Scientist: The target is a helix-turn-helix domain protein from Eubacteriales: MSQSALTFGNFINKKRKIKGITQKNVADALGVTTVYVCDIEKNRRYPPTKGDMLSKLAKILTLNEDEKNILYDLAGSDKGCAPPDLTEYIMSSDIIRTALRTAKKKATTDDWQQFIDNLHKK

The starting design is a 78-residue minibinder: GRPLTPEERRAIRELVRIAREIEALHATDPDSERIDELIREAYRLRPIYDNDGPDDAAEKIRFWFDDGAYPGSVSELN

The predicted pose of the binder on its target:
Amino acid sequence: MSQSALTFGNFINKKRKIKGITQKNVADALGVTTVYVCDIEKNRRYPPTKGDMLSKLAKILTLNEDEKNILYDLAGSDKGCAPPDLTEYIMSSDIIRTALRTAKKKATTDDWQQFIDNLHKK
Amino acid sequence: GRPLTPEERRAIRELVRIAREIEALHATDPDSERIDELIREAYRLRPIYDNDGPDDAAEKIRFWFDDGAYPGSVSELN
Repeated sequence: MSQSALTFGNFINKKRKIKGITQKNVADALGVTTVYVCDIEKNRRYPPTKGDMLSKLAKILTLNEDEKNILYDLAGSDKGCAPPDLTEYIMSSDIIRTALRTAKKKATTDDWQQFIDNLHKK
Repeated sequence: GRPLTPEERRAIRELVRIAREIEALHATDPDSERIDELIREAYRLRPIYDNDGPDDAAEKIRFWFDDGAYPGSVSELN
């Protein structure tokens, strides 16, 4: 699947089918209607970012960490927003926002890679 | 709560009609492109009514379109 074809809806559809569970199983786990889940998977509705909907979705679909990151990235991308999990983190403190604004002005990809490598040494 | 304006009431009636049609199409043809058209129209209409929503029909439509949480058929809205 090309990167331009990957959407929140088709990602969910694929993972659900791989797990062998129904749209009703997902709907029941989320506390929503099956019609709503169907329309989400067909990209008719915005991704369900309210409350803990995405974390519940990741749980029922048994997503690993990389797949969770893809889920959150797609949820943000389809809405034209930052991924919801990063939004929460960014808003959690001033120093995070200051770091991001500074990086926006000055950081190269190599600077970000070094930052990541340094954090992994912790 | 406060009565809905005529414009708000017209939007809610149209959203009820749309929701009923979407549910009916899901029962017979869940792949229908008509569902896509109806949902796009619903998104255009949704902002018209007051989300402080004193009217029961307005509240049920808000939950159905915004939250996916309405458990019953929309055929009984109206």

Where do they meet?

Colleague: All structures and binding effects here are computed, not measured. The target presents helical residues Val35, Tyr36, Cys38, Asp39 and Lys42, flanked by loops carrying Gly31 to Thr33, Arg44 to Tyr46, and Lys50. The binder's first helix reaches target Val35, Cys38 and Asp39, its second lies against Arg44 to Tyr46, and its third meets Arg45 and Lys50. Each design is compared with the best so far, the parent.

Scientist: How do the binder replacements Tyr43 to Ala, Phe65 to Gly and Tyr70 to Gln change binding?

Colleague: They sharply erode predicted binding, leaving no reliable pose. In the parent, Tyr43 in helix 2 rests against target Arg45 and Tyr46 and hydrogen-bonds to the latter's backbone. Binder Phe65 in helix 3 makes a backbone hydrogen bond to target Arg45, while loop residue Tyr70 only grazes target Thr33. Removing these rings may cost both packing and helix stability, but their effects can't be separated.

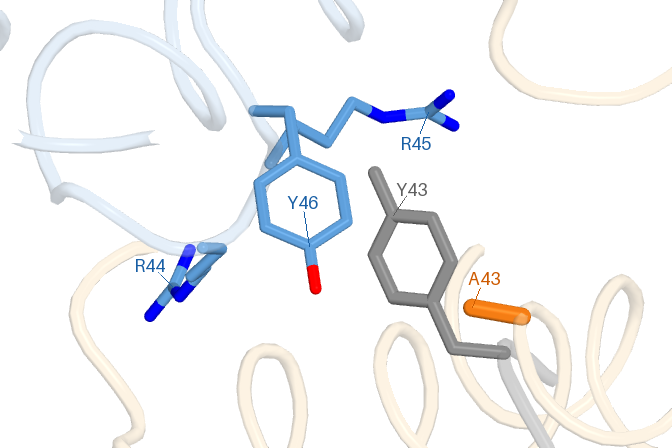
Tyr43 to Ala on the parent's pose, with the old side chain gray, the new one orange, and target Arg44, Arg45 and Tyr46 blue. Each close-up shows one of several predicted models, with close polar atoms joined by dashes; only those that persist from model to model count as bonds in the text.

Scientist: If the binder carried Glu8 to Gln, His26 to Glu and Ala57 to Gly, would binding get stronger?

Colleague: No, it is predicted to weaken greatly, with no dependable placement. Binder positions 8 and 57 have no lasting target contact, but His26 in helix 1 sits against target Val35 and Cys38 and hydrogen-bonds to Asp39. Glutamate could repel that aspartate, though a glycine in helix 3 might also hurt.

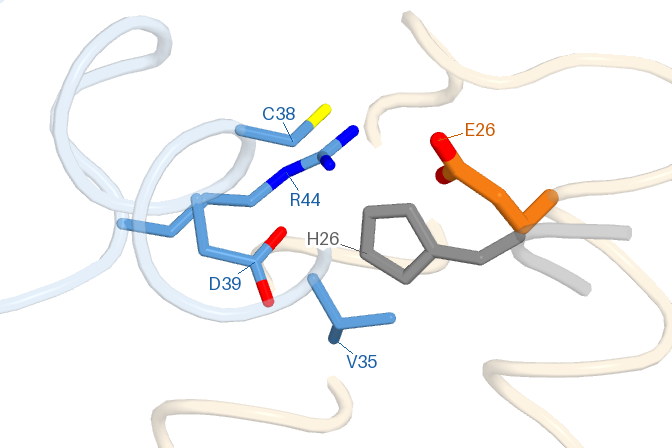
His26 to Glu on the parent's pose, with target Val35, Cys38, Asp39 and Arg44.

Scientist: How's binding affected by Gly53 to Ala, Asp67 to Asn and Ala69 to Arg?

Colleague: Positively, in the prediction, so this design becomes the parent. Binder Asp67 in helix 3 forms a salt bridge with target Lys50; Asn67 instead makes backbone hydrogen bonds with target Thr33, and binder Asp66 takes over the bridge. In the following loop, Ala69 only skims target Gly31 and Val32, whereas Arg69 leans on target Thr33. Binder Gly68 loses its bond to that threonine, and loop position 53 stays out of contact. The rearrangement may suit this edge of the site, but no single replacement can take the credit.

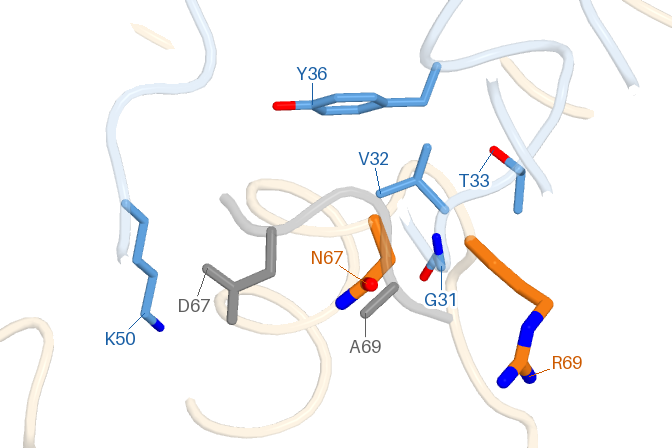
Asp67 to Asn and Ala69 to Arg, with target Gly31, Val32, Thr33, Tyr36 and Lys50.

Scientist: Briefly, what does Ala42 to Gly do to binding?

Colleague: It erodes modelled binding. Neither residue keeps contact with the target from this spot in helix 2. Still, binder Trp64 loses its backbone bond to target Arg45 and Asn67 loses its bonds to target Thr33, while Asp66 gains one to target Tyr36. Glycine may loosen the helix and disturb how the neighboring helix sits.

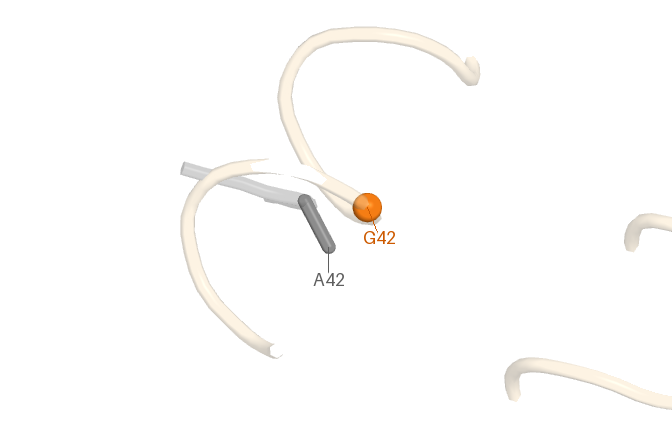
Ala42 to Gly, with no target residue close enough to draw.

Scientist: Would Gly68 to Met strengthen binding?

Colleague: No, computed binding weakens severely, and no convincing complex emerges. This binder loop glycine lightly brushes target Thr33, Val35, Tyr36 and Arg45. There may be no room for a side chain, or the loop may need backbone angles that glycine adopts most easily.

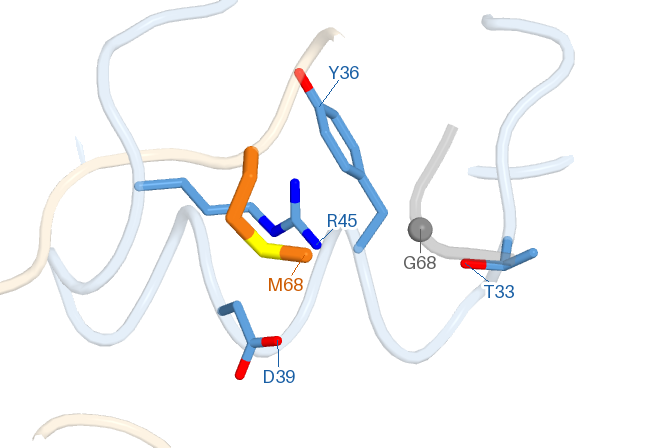
Gly68 to Met on the parent's pose, with target Thr33, Tyr36, Asp39 and Arg45.

Scientist: How is binding affected by Pro30 to Trp, Ile35 to Leu and Asp66 to Glu?

Colleague: Very negatively, by prediction, and the binder's position becomes uncertain. The parent's loop residue Pro30 makes a backbone hydrogen bond to target Arg44, Ile35 in helix 2 presses against the same arginine, and Asp66 pairs with target Lys50. Trading a rigid proline for a bulky tryptophan could reshape the loop, although the milder replacements may contribute.

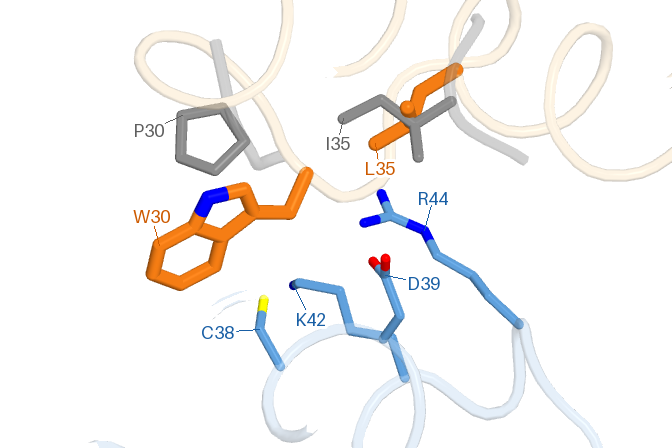
Pro30 to Trp and Ile35 to Leu on the parent's pose, with target Cys38, Asp39, Lys42 and Arg44.

Scientist: Explain how Tyr43 to Leu with Gly68 to Val changes binding.

Colleague: The pair badly erodes expected binding, with no trustworthy pose. Leucine lacks the ring and hydroxyl that binder Tyr43 offers to target Arg45 and Tyr46. Valine puts a branched side chain where the binder loop passes target Thr33. Either could be responsible.

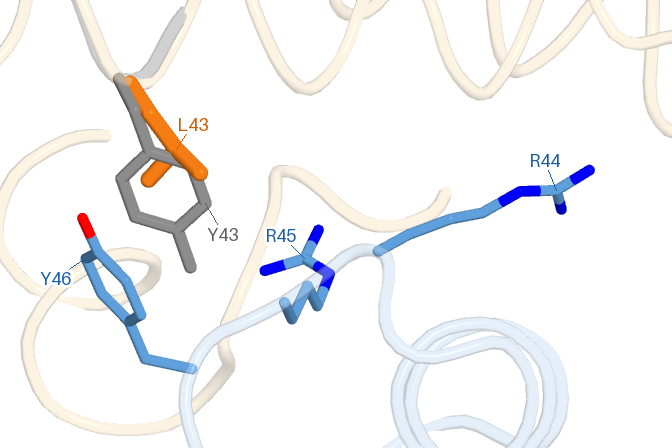
Tyr43 to Leu on the parent's pose, with target Arg44, Arg45 and Tyr46.

Scientist: With His26 to Lys, Trp64 to Tyr and Asn67 to Asp, would the binder hold more tightly?

Colleague: No, it is predicted to hold far more weakly, without settling anywhere convincingly. In the parent, His26 contacts target Val35 and Asp39, Trp64 in helix 3 lies against and bonds to target Arg45, and Asn67 bonds to target Thr33. Lysine might seem a good partner for the target's aspartate, but histidine's shape could matter more than charge. With three contact points changed, that remains a guess.

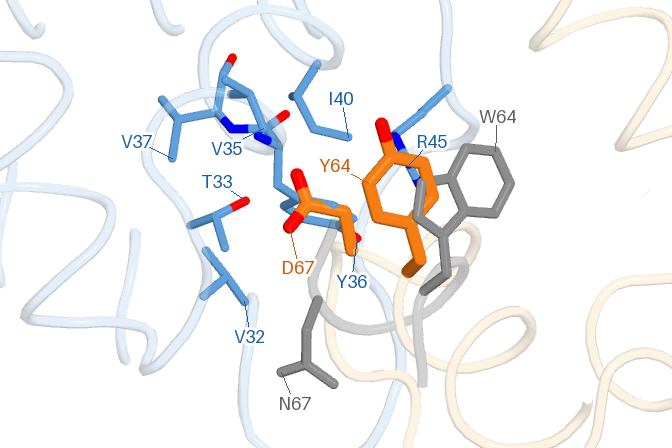
Asn67 to Asp and Trp64 to Tyr on the parent's pose, with target Val32, Thr33, Val35, Tyr36 and Arg45 among the residues drawn.

Scientist: How's binding affected by Asp36 to Trp?

Colleague: Very negatively in the model, which finds no credible pose. Binder Asp36 in helix 2 lies against target Arg44 and forms a salt bridge with it. Tryptophan removes the negative charge and adds considerable bulk, and either change could spoil the fit around that arginine.

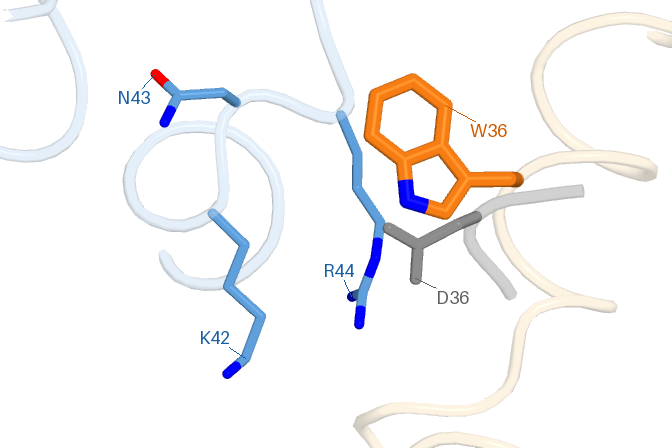
Asp36 to Trp, with target Lys42, Asn43 and Arg44.

Scientist: In short, how does Phe63 to Asp change binding?

Colleague: It boosts predicted binding and is carried forward. The contacts don't explain why: this helix 3 position has no steady target partner before or after, and binder Asn67 even loses one bond to target Thr33. Extra negative charge might suit a site rich in arginine and lysine.

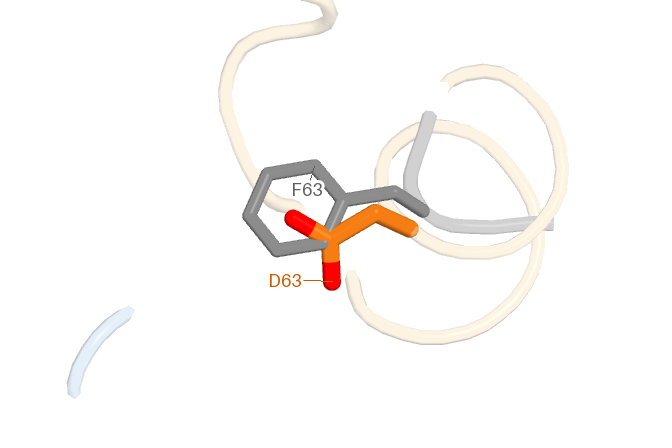
Phe63 to Asp, with no target residue near enough to show.

Scientist: If the binder carried His26 to Phe, Asp36 to Tyr and Gly68 to His, would binding improve?

Colleague: No, it is expected to fall steeply, with no clear docking arrangement. Phenylalanine can't make the histidine's hydrogen bond to target Asp39, and tyrosine can't keep the salt bridge to target Arg44. Histidine may also crowd binder position 68, whose backbone bonds to target Thr33 in this parent. Any of these could contribute.

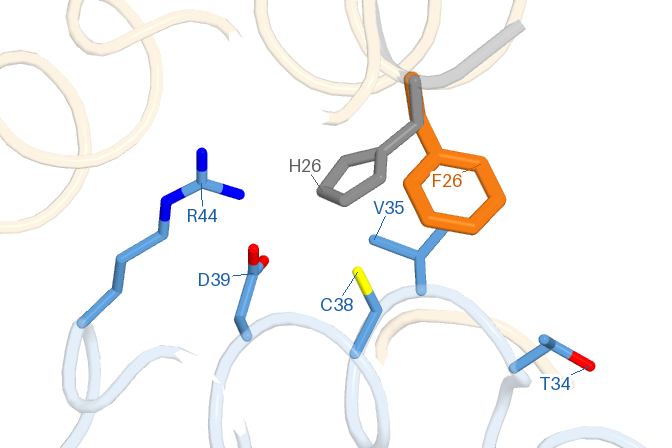
His26 to Phe on the parent's pose, with target Thr34, Val35, Cys38, Asp39 and Arg44.

Scientist: How do Ile12 to Leu and Ile39 to Phe affect binding?

Colleague: Positively, as modelled, and both pass into the parent. Binder position 12 in helix 1 stays out of contact. In helix 2, Ile39 touches target Asp39 and Arg44, and Phe39 keeps both while reaching target Arg45. Binder Asp36 stops packing against target Arg44 but retains the salt bridge. An aromatic face suits arginine's flat, charged end, so the ring plausibly helps, though this design doesn't isolate it.

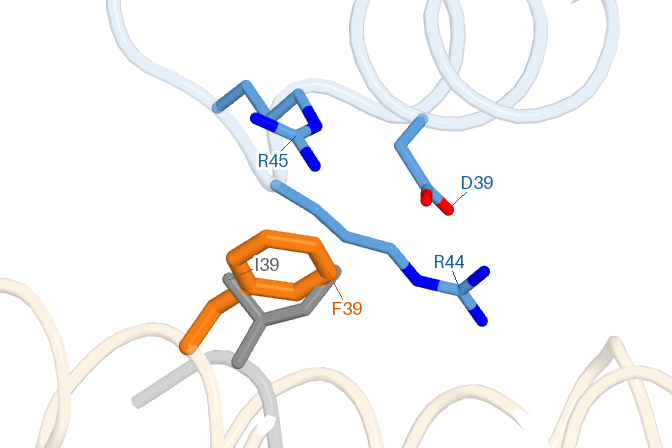
Ile39 to Phe, with target Asp39, Arg44 and Arg45.

Scientist: Sum up what Pro54 to Leu and Asn67 to Asp do to binding.

Colleague: They greatly erode computed binding, and the pose shifts. Binder residue 67 trades its backbone bond with target Thr33 for packing against target Lys50, and binder Asp66 loses its salt bridge there. Binder Arg46 now meets target Tyr46 but also nears target Lys79, while binder Arg62 nears target Lys50, so like charges may repel. Loop position 54 stays off the target, yet losing its proline could contribute to the shift.

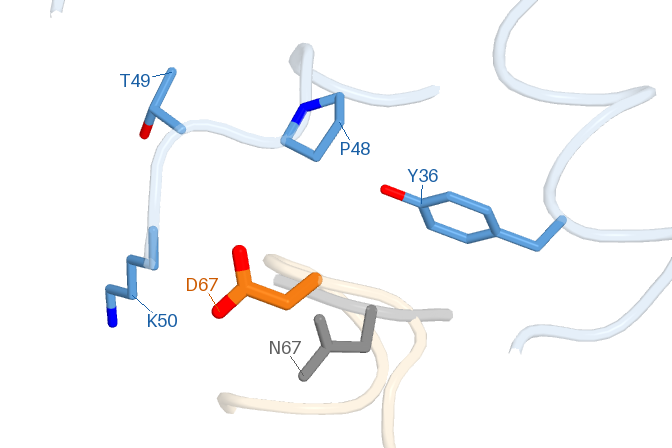
Asn67 to Asp, with the parent laid onto the new pose beside target Tyr36, Pro48, Thr49 and Lys50.

Scientist: Would Asp36 to Glu make binding stronger?

Colleague: No, predicted binding stays about the same, and the parent keeps aspartate. Glutamate preserves the salt bridge to target Arg44 and adds packing against it. Set beside the tryptophan and tyrosine designs, this suggests that an acid matters more here than its exact length.

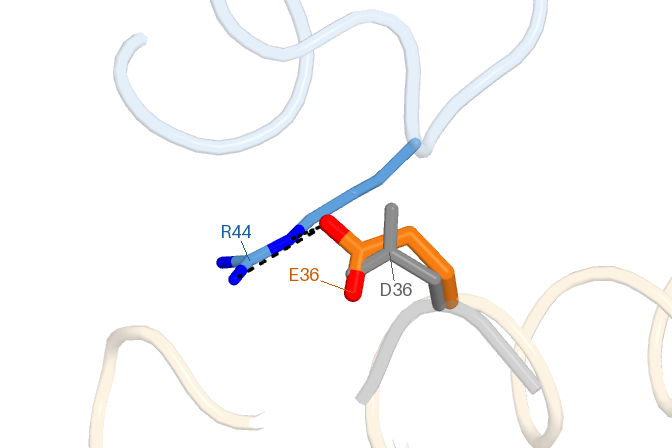
Asp36 to Glu, with target Arg44.

Scientist: How's binding affected by Phe65 to Tyr?

Colleague: Very negatively, according to the prediction. The backbone bond to target Arg45 survives, but binder Asp66 loses its salt bridge to target Lys50, and Asn67 its bond to target Thr33. New contacts from binder His26 to target Asp39 and from binder Asp66 to target Tyr36 apparently don't compensate. The added hydroxyl may fit poorly and displace the end of helix 3.

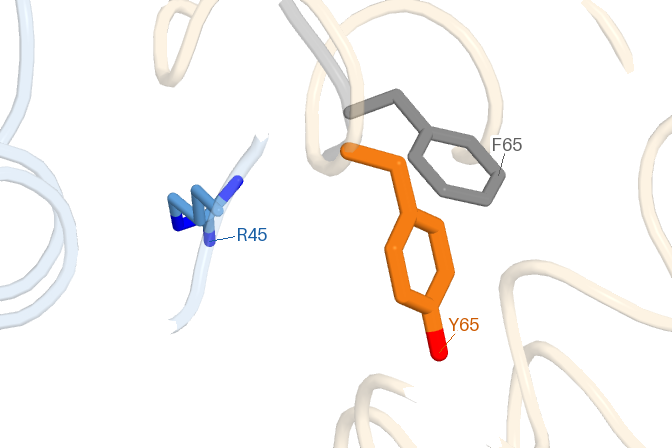
Phe65 to Tyr, with target Arg45.

Scientist: How do Phe39 to Tyr and Trp64 to Gln change binding?

Colleague: They erode expected binding. Binder Tyr39 keeps the ring's contacts and adds a hydrogen bond to target Asp39, but Gln64 loses the tryptophan's backbone bond to target Arg45. Binder His26 gains packing against target Cys38 and Asp39, and the backbone pairing with target Thr33 moves from binder Asn67 to Gly68. Losing tryptophan may be the cost, though the tyrosine can't be cleared.

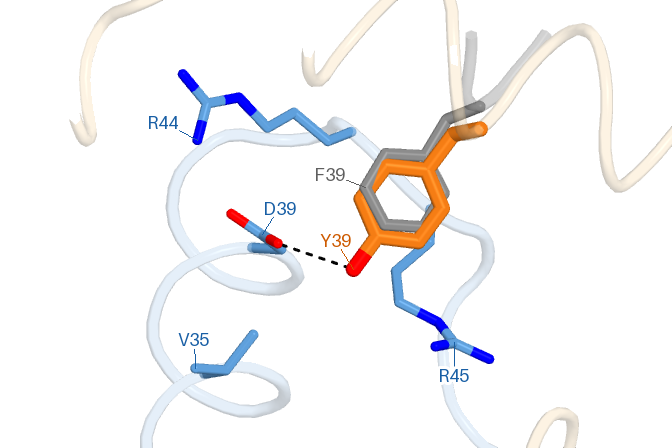
Phe39 to Tyr, with target Val35, Asp39, Arg44 and Arg45.

Scientist: If the binder carried Phe39 to Val, would binding get stronger?

Colleague: No, it is predicted to weaken instead. Phenylalanine spans target Asp39, Arg44 and Arg45, whereas valine scarcely reaches the arginines. Binder Asp66 gains packing against target Lys50, apparently too little to compensate. This supports the idea that binder position 39 benefits from a large side chain.

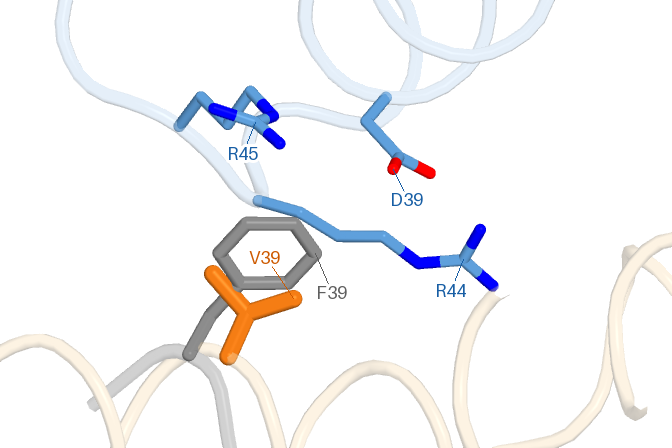
Phe39 to Val, with target Asp39, Arg44 and Arg45.

Scientist: Which design comes out best overall?

Colleague: The one carrying Ile12 to Leu, Ile39 to Phe, Gly53 to Ala, Phe63 to Asp, Asp67 to Asn and Ala69 to Arg. It is predicted to bind far better than the start, with a confidently modelled interface.

Its sequence is: GRPLTPEERRALRELVRIAREIEALHATDPDSERIDELFREAYRLRPIYDNDAPDDAAEKIRDWFDNGRYPGSVSELN

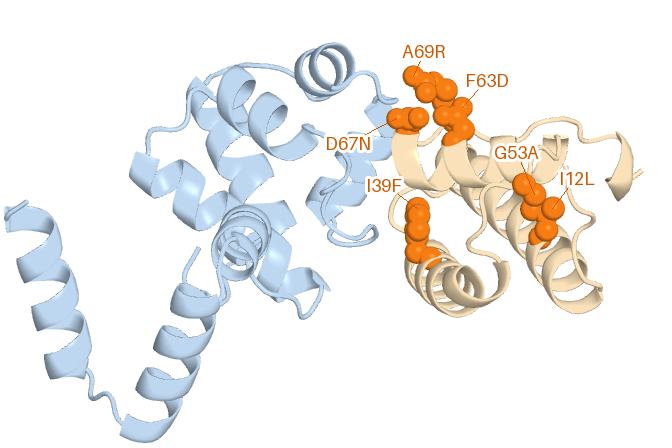
The whole final complex, with the target pale blue, the binder pale orange, and side chains that differ from the start as orange spheres.

Scientist: So what does this target want from a binder?

Colleague: The predictions favor surrounding target Arg44 and Arg45. The binder meets the first with the Pro30 backbone, aliphatic Ile35 and an acid at 36, and spans both with Phe39. It meets the second with the backbones of Trp64 and Phe65 and with Tyr43, which also holds target Tyr46. Around that center, binder His26 bonds to target Asp39, and binder Asp31 and Asp66 pair with target Lys42 and Lys50. Binder Asn67 and Gly68 make backbone bonds to target Thr33, and binder Arg69 bonds to the backbone of target Gly31.

Single replacements argue against a bulky neutral residue at binder position 36, a small one at 39, glycine at 42, an added hydroxyl at 65 and a large side chain at 68. The predictions also favor keeping binder His26, Pro30, Tyr43, Trp64 and Asn67, though that evidence comes only from combined replacements.